Interviewer: A phenylalanine juts from a leucine-rich helical patch on our target, the flagellar protein FliJ from Pseudomonadota.

The target sequence is: MPPRPALDSLQRLAEFGADAASREVGQRLHRLRNEEERLHQINGYLQHYERLAADAGQALTLGMITDRRRFTERLREAARQQQKLVVEEERRYQQQLARWREARAQALSLQRFNERRREEADEQLARREQRQLDEIGLRRTAGPAGTMGG

The starting minibinder, 72 residues long, is: MIKELIEQIAKSDDPEEKIRLQKELAKELRKAAKAKGKPEIEDAIEAAEEIFKPGSPMMFIALKIIASHLAQ

Modelled complex:
Amino acid sequence: MPPRPALDSLQRLAEFGADAASREVGQRLHRLRNEEERLHQINGYLQHYERLAADAGQALTLGMITDRRRFTERLREAARQQQKLVVEEERRYQQQLARWREARAQALSLQRFNERRREEADEQLARREQRQLDEIGLRRTAGPAGTMGG
Amino acid sequence: MIKELIEQIAKSDDPEEKIRLQKELAKELRKAAKAKGKPEIEDAIEAAEEIFKPGSPMMFIALKIIASHLAQ
Repeated sequence: MPPRPALDSLQRLAEFGADAASREVGQRLHRLRNEEERLHQINGYLQHYERLAADAGQALTLGMITDRRRFTERLREAARQQQKLVVEEERRYQQQLARWREARAQALSLQRFNERRREEADEQLARREQRQLDEIGLRRTAGPAGTMGG
Repeated sequence: MIKELIEQIAKSDDPEEKIRLQKELAKELRKAAKAKGKPEIEDAIEAAEEIFKPGSPMMFIALKIIASHLAQ
């Protein structure tokens, strides 16, 4: 069964496109994980400084209490802004996943088409080979008229 | 132009319109491939037109694969 070079070329293009989309998914996931890690770090700092503020209690001057409140407010704002970045990067990741799924579906559709054509070609070849073998056997058995067993 | 044709084909329910739009898309893809000096892509378009039924989903898939490659 000879391959069809044009179909192989289209399949390679489809697989290249799916591979490229897969790499883009990986890049987006890496960016998402980085933004999630930054958010985790900010929340950790916020928890730490809230504990420090509670432990210090009444020993602080009004100026020191005001400064700590402004610092924790800045941390809370940083956490809110980082959360927005995480949401945005997750949206971009989901968009890239959708692109990859479409590219993979296209490659699979072409692959299945090529497999069916191969199967049909193999079946047609087998039928031709069987007809040729039957024809050869018929010529061998259809020798001189009336020869049976002999 | 290419993206617009792809969107129009995806939205169409008329078999005759799909045939016409897919032929126009193939024409635009040939122009783009020639402009970029990619004769292997021109050959792939010709092969797709020989192999797949005009207006068919498989013809459309082939043209989308080619368009995606040329966009890179």

How do they meet?

Designer: That phenylalanine is the target's F113, and the binder's I51, F52 and M58 gather around it. Farther along binder helix 4, I65, I66 and H69 cover the target's L10 and L13. All structures and effects here come from comparing computed models of the interface, not from measurement.

Interviewer: After K64Q/Q72F, does the binder attach better than before?

Designer: No, it is predicted to attach less well. In the starting design, K64 on helix 4 forms a salt bridge with target E102, and the terminal Q72 grazes target F16. The variant cannot be placed reliably on the target, so there are no new contacts to read, and neither mutation can be blamed alone. The starting design remains the incumbent, our best so far.

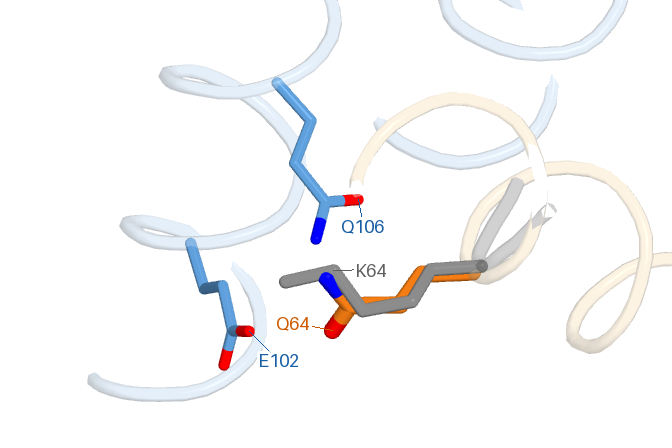
K64Q near target E102 and Q106, with the old side chain gray, the new one orange and target residues blue. In every panel, a dashed line is a polar contact in that particular model; the discussion ignores those that don't recur across predictions.

Interviewer: How does A44L change affinity?

Designer: It is predicted to raise it greatly. Alanine on helix 3 hardly reaches target L10, whereas leucine rests against both A6 and L10. The binder's F52 also gains contact with that leucine. The larger hydrophobic side chain probably fills a gap beside this nonpolar surface. This variant becomes the incumbent.

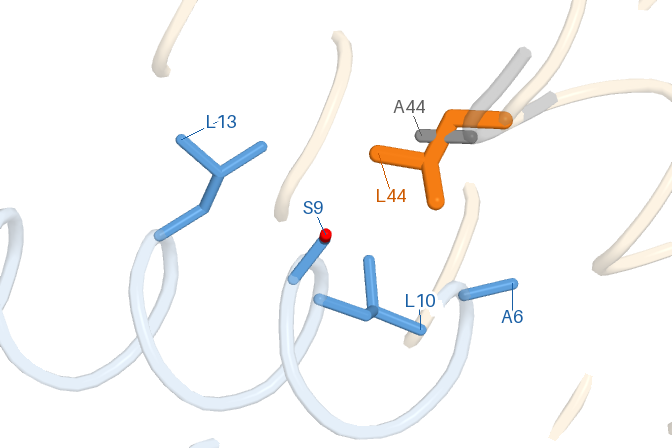
A44L beside target A6, S9, L10 and L13.

Interviewer: If we swap in S68R, does the binder hold on any differently?

Designer: Yes, it holds on better in the model. Serine on helix 4 has no consistent partner. Arginine lies against target A103 and hydrogen-bonds to Q106, so its long stem and polar tip seem to suit this more polar edge of the site. S68R is carried forward with A44L.

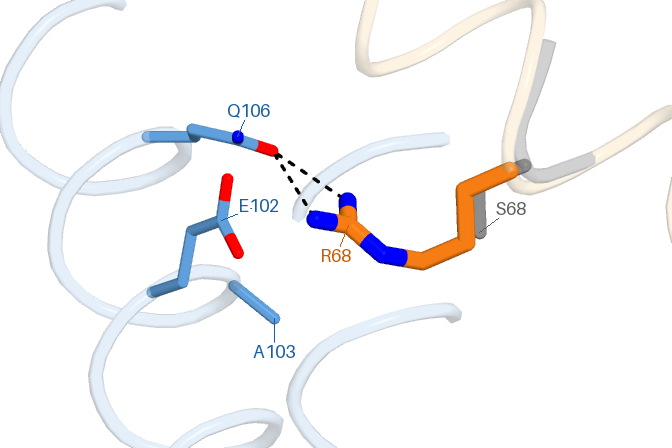
S68R with target E102, A103 and Q106.

Interviewer: Should I worry about what I41L/I65V does to binding?

Designer: No, predicted binding is about the same. Position 41 on helix 3 only brushes target L13 with either side chain. At 65, the shorter valine keeps target L13 and A14 but gives up Q106, while the binder's I61 picks up target L110. These shifts may offset each other. The incumbent stays.

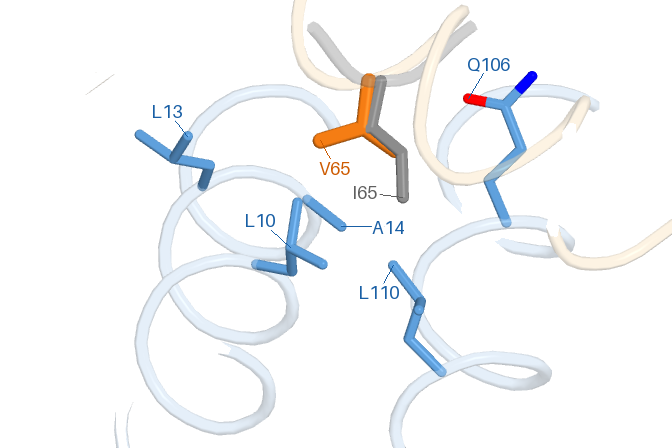
I65V among target L10, L13, A14, Q106 and L110.

Interviewer: Following K64Q alone, how does the binder compare with the incumbent?

Designer: It is expected to bind comparably. In the incumbent, K64 only skims target E102 and Q106. Glutamine sits against Q106 and hydrogen-bonds to it, without evident benefit, and is not kept. That casts suspicion on Q72F in the earlier pair, although the binder has changed since then.

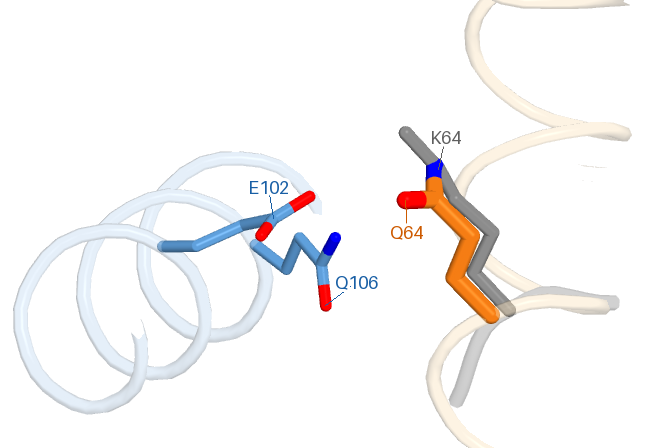
K64Q facing target E102 and Q106.

Interviewer: Does the binder attach better after M58Y?

Designer: No, it is modelled as attaching about as before. Methionine on helix 4 contacts target S109, L110 and F113. Tyrosine loses L110 but adds a hydrogen bond to target R116, and the binder's I65 takes up contact with L110. It looks like an even trade, and M58 stays.

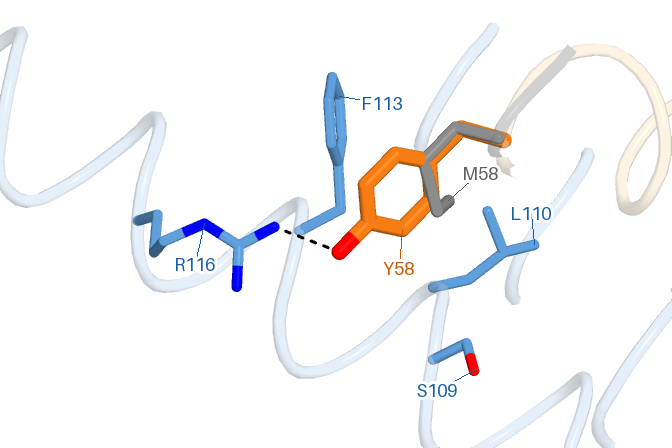
M58Y with target S109, L110, F113 and R116.

Interviewer: What does K64Q/H69A do to affinity?

Designer: It probably leaves it unchanged, going by the prediction. Glutamine again replaces lysine's glancing contacts with a hydrogen bond to target Q106. Near the end of helix 4, alanine meets target L13 as histidine does, suggesting that the ring is dispensable here. Neither mutation is adopted.

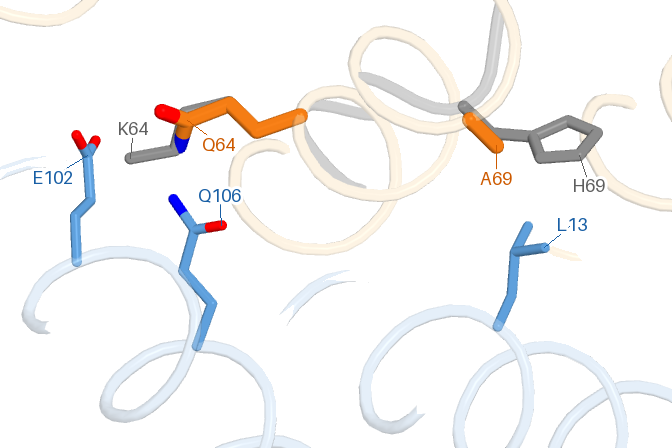
K64Q/H69A with target L13, E102 and Q106.

Interviewer: With K64R swapped in, is the hold any different?

Designer: Not really, the computed hold is much the same. Arginine forms a salt bridge with target E102, which lysine only grazes in this incumbent. Such a charge pair must compete with water, which may be why it adds so little. K64 stays.

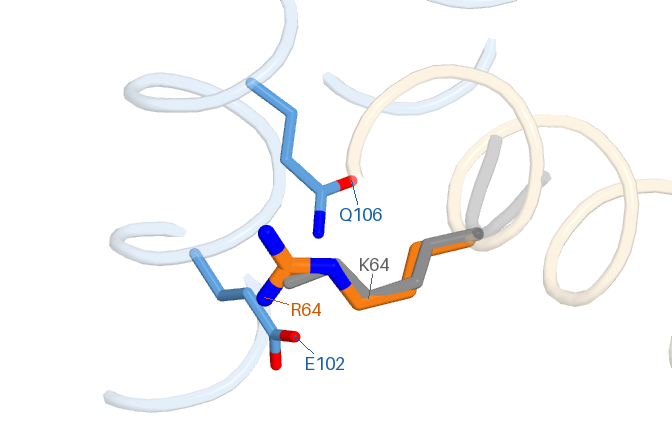
K64R near target E102 and Q106.

Interviewer: Is I45T/I65V any cause for concern?

Designer: No, it is predicted to enhance binding. Position 45 on helix 3 has no stable target contact before or after. Valine at 65 this time keeps all of isoleucine's partners, target L13, A14 and Q106. Elsewhere, binder L44 gains target S9 and binder I61 gains target L110. The helices may settle more snugly, but neither mutation is isolated, so the credit belongs to the pair. Both join the incumbent.

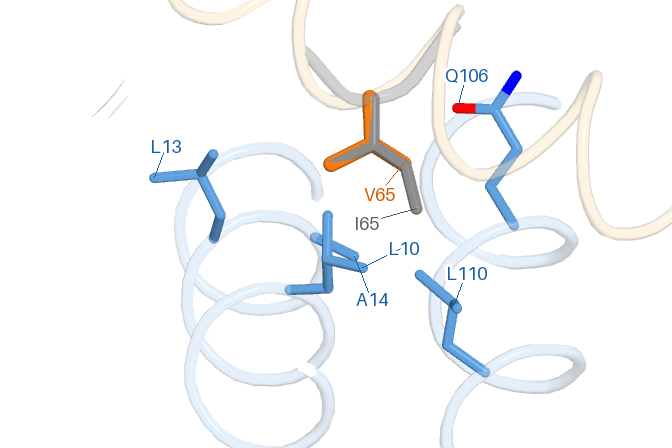
I65V surrounded by target L10, L13, A14, Q106 and L110.

Interviewer: After I66T, how does binding compare with the incumbent's?

Designer: It is far worse in the prediction. Isoleucine on helix 4 presses against target L10. With threonine, the binder takes a different pose, and the new side chain hydrogen-bonds to target Y45, outside the original site. A smaller, polar residue is probably a poor partner for that leucine. I66 is retained.

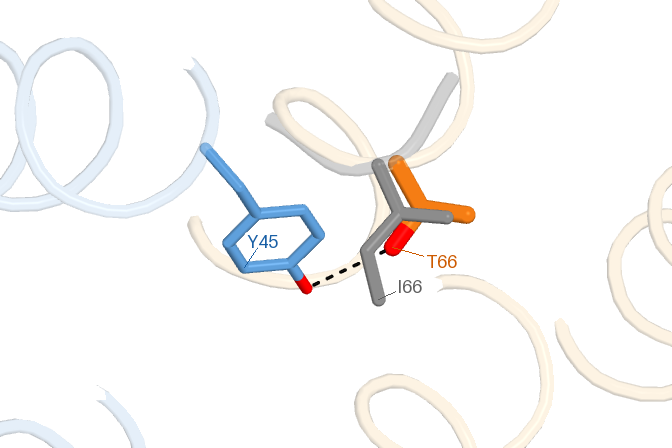
I66T near target Y45, with the old binder laid onto the new pose.

Interviewer: Does E40I/I61A make the binder attach better?

Designer: No, it is expected to attach much less well. E40 on helix 3 scarcely meets target M1, while I61 on helix 4 lies against target Q106 and L110. The variant has no dependable placement. Losing the bulk of I61 is a plausible cause, but E40I could contribute. Both are discarded.

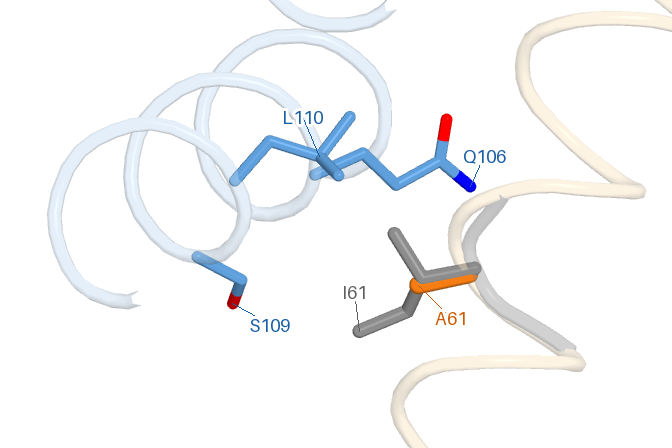
I61A with target Q106, S109 and L110, the variant laid onto the earlier design's pose.

Interviewer: How does A47E affect affinity?

Designer: Predicted affinity stays about level. Alanine on helix 3 lightly touches target M1 and A6, and glutamate leans on A6. It finds no charged partner, and this rim position presumably lets its charge stay in water. The incumbent is unchanged.

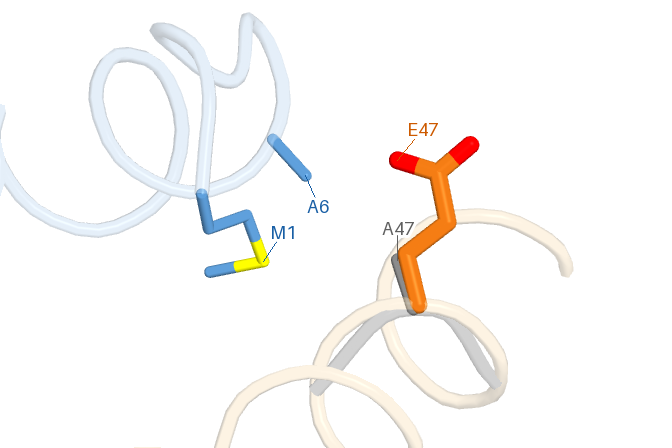
A47E beside target M1 and A6.

Interviewer: If we put in F52H, does the binder hold on differently?

Designer: Yes, its modelled hold is far weaker. From the loop between helices 3 and 4, phenylalanine contacts target L7, L10 and F113. With histidine the binder relocates, and that residue hydrogen-bonds to target Y49 and rests on D67 and F71. The more polar ring apparently cannot stand in for phenylalanine in the hydrophobic cluster. F52 stays.

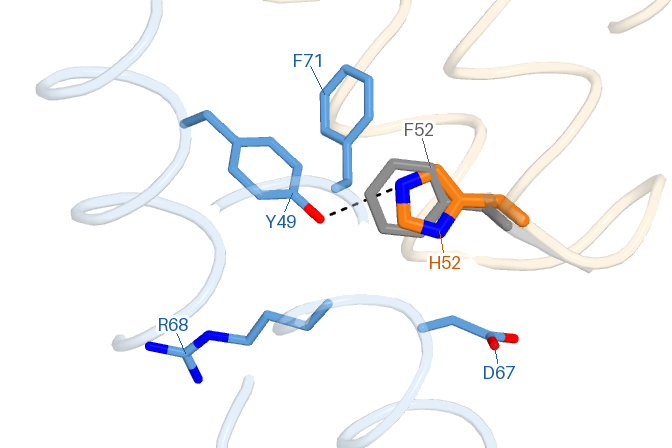
F52H with target Y49, D67, R68 and F71, the old binder laid onto the new pose.

Interviewer: Should I be concerned about L44A?

Designer: Yes, binding is predicted to worsen. Leucine covers target A6, S9 and L10, while alanine only just reaches L10. Binder A62 also loses target L10, though binder F52 gains target L110. The reversal supports the idea that bulk at 44 fills a gap, and leucine is kept.

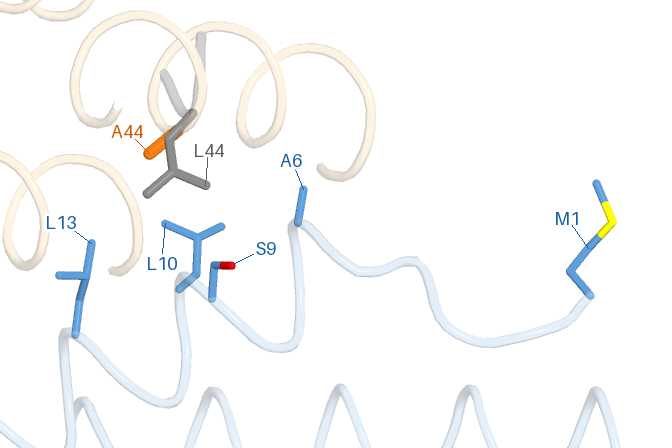
L44A with target M1, A6, S9, L10 and L13.

Interviewer: Following E40Y/F52H, how does the binder measure up to the incumbent?

Designer: It is computed to bind far worse. The incumbent's E40 brushes target M1, and its F52 nestles among target L7, L10 and F113, but the variant yields no trustworthy pose. F52H alone causes a large predicted loss, so it could account for this one. E40Y offers no rescue, and neither is kept.

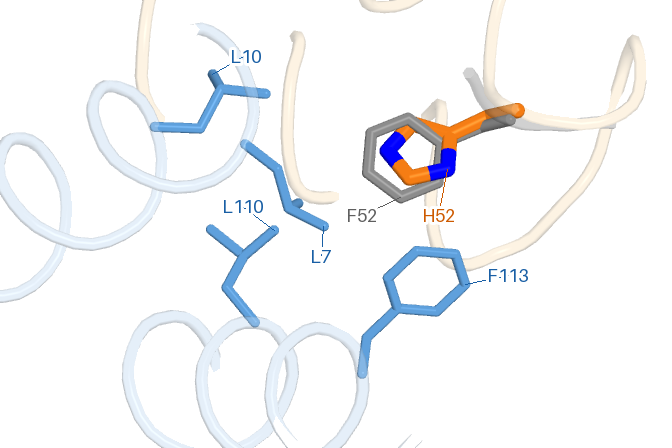
F52H with target L7, L10, L110 and F113, the variant laid onto the earlier design's pose.

Interviewer: Is attachment better after H69M?

Designer: No, predicted attachment is much poorer. Methionine contacts target L13 just as histidine does, and binder L44 loses target S9. The contacts do not explain so large a drop, especially as alanine is tolerated at 69 in an earlier variant. H69 stays.

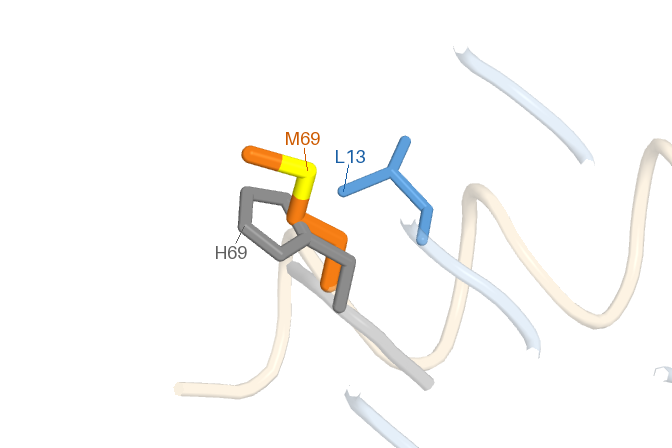
H69M next to target L13.

Interviewer: How does I51V/M58L change affinity?

Designer: It is expected to lower it. On helix 3, valine at 51 keeps target L7 and F113 but loses P3. Leucine at 58 keeps target S109 and F113 but loses L110, and binder L44 slips off target S9. Both new side chains have less reach, which may loosen the packing, though their effects cannot be separated. Neither is adopted.

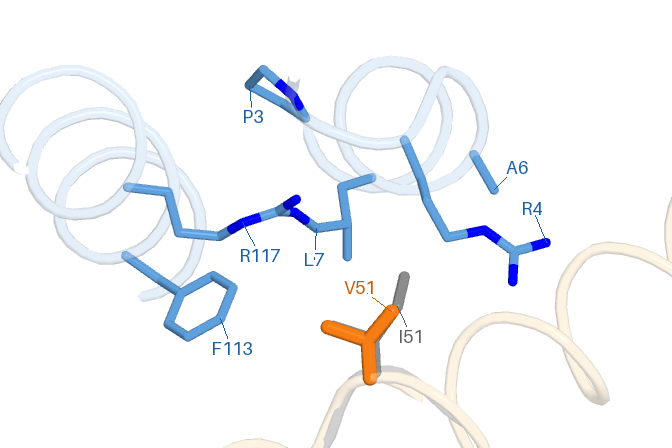
I51V with target P3, R4, A6, L7, F113 and R117.

Interviewer: Which design comes out best overall?

Designer: The one carrying A44L/I45T/I65V/S68R. It is predicted to bind far better than the start, and its interface is modelled with confidence.

Its sequence is: MIKELIEQIAKSDDPEEKIRLQKELAKELRKAAKAKGKPEIEDLTEAAEEIFKPGSPMMFIALKVIARHLAQ

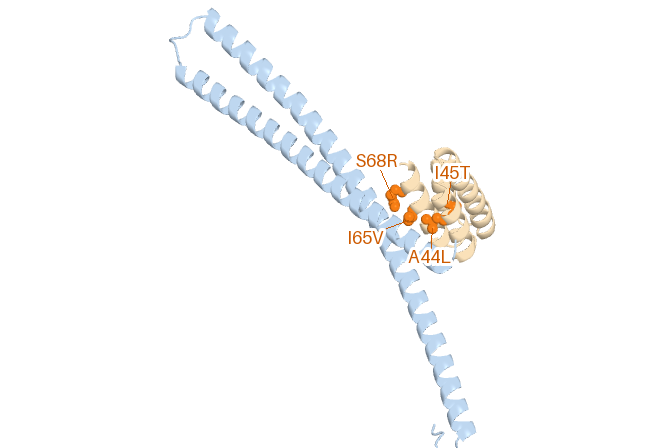
The final complex, with the target pale blue, the binder pale orange and the side chains of A44L/I45T/I65V/S68R as orange spheres.

Interviewer: So what does this target want from a binder?

Designer: The predictions favor continuous hydrophobic cover over the target's L7, L10, L13, L110 and F113. On the binder, the clearest preferences are leucine over alanine at 44, phenylalanine over histidine at 52 and isoleucine over threonine at 66, all converging on target L10. I51, M58 and I61 extend that cover, though the case for their size rests on paired mutations, and tyrosine also serves at 58. Valine suits 65 when accompanied by threonine at 45.

At the polar edge, the models favor arginine at 68, long enough to reach target A103 and Q106. Position 64 accepts lysine, glutamine or arginine once L44 and R68 are present, and 47 accepts glutamate, so an added charge or hydrogen bond is no guarantee of a gain. The predictions argue against methionine at 69, against trimming the side chains at 44, 51, 58 and 61, and especially against polar replacements at 52 and 66.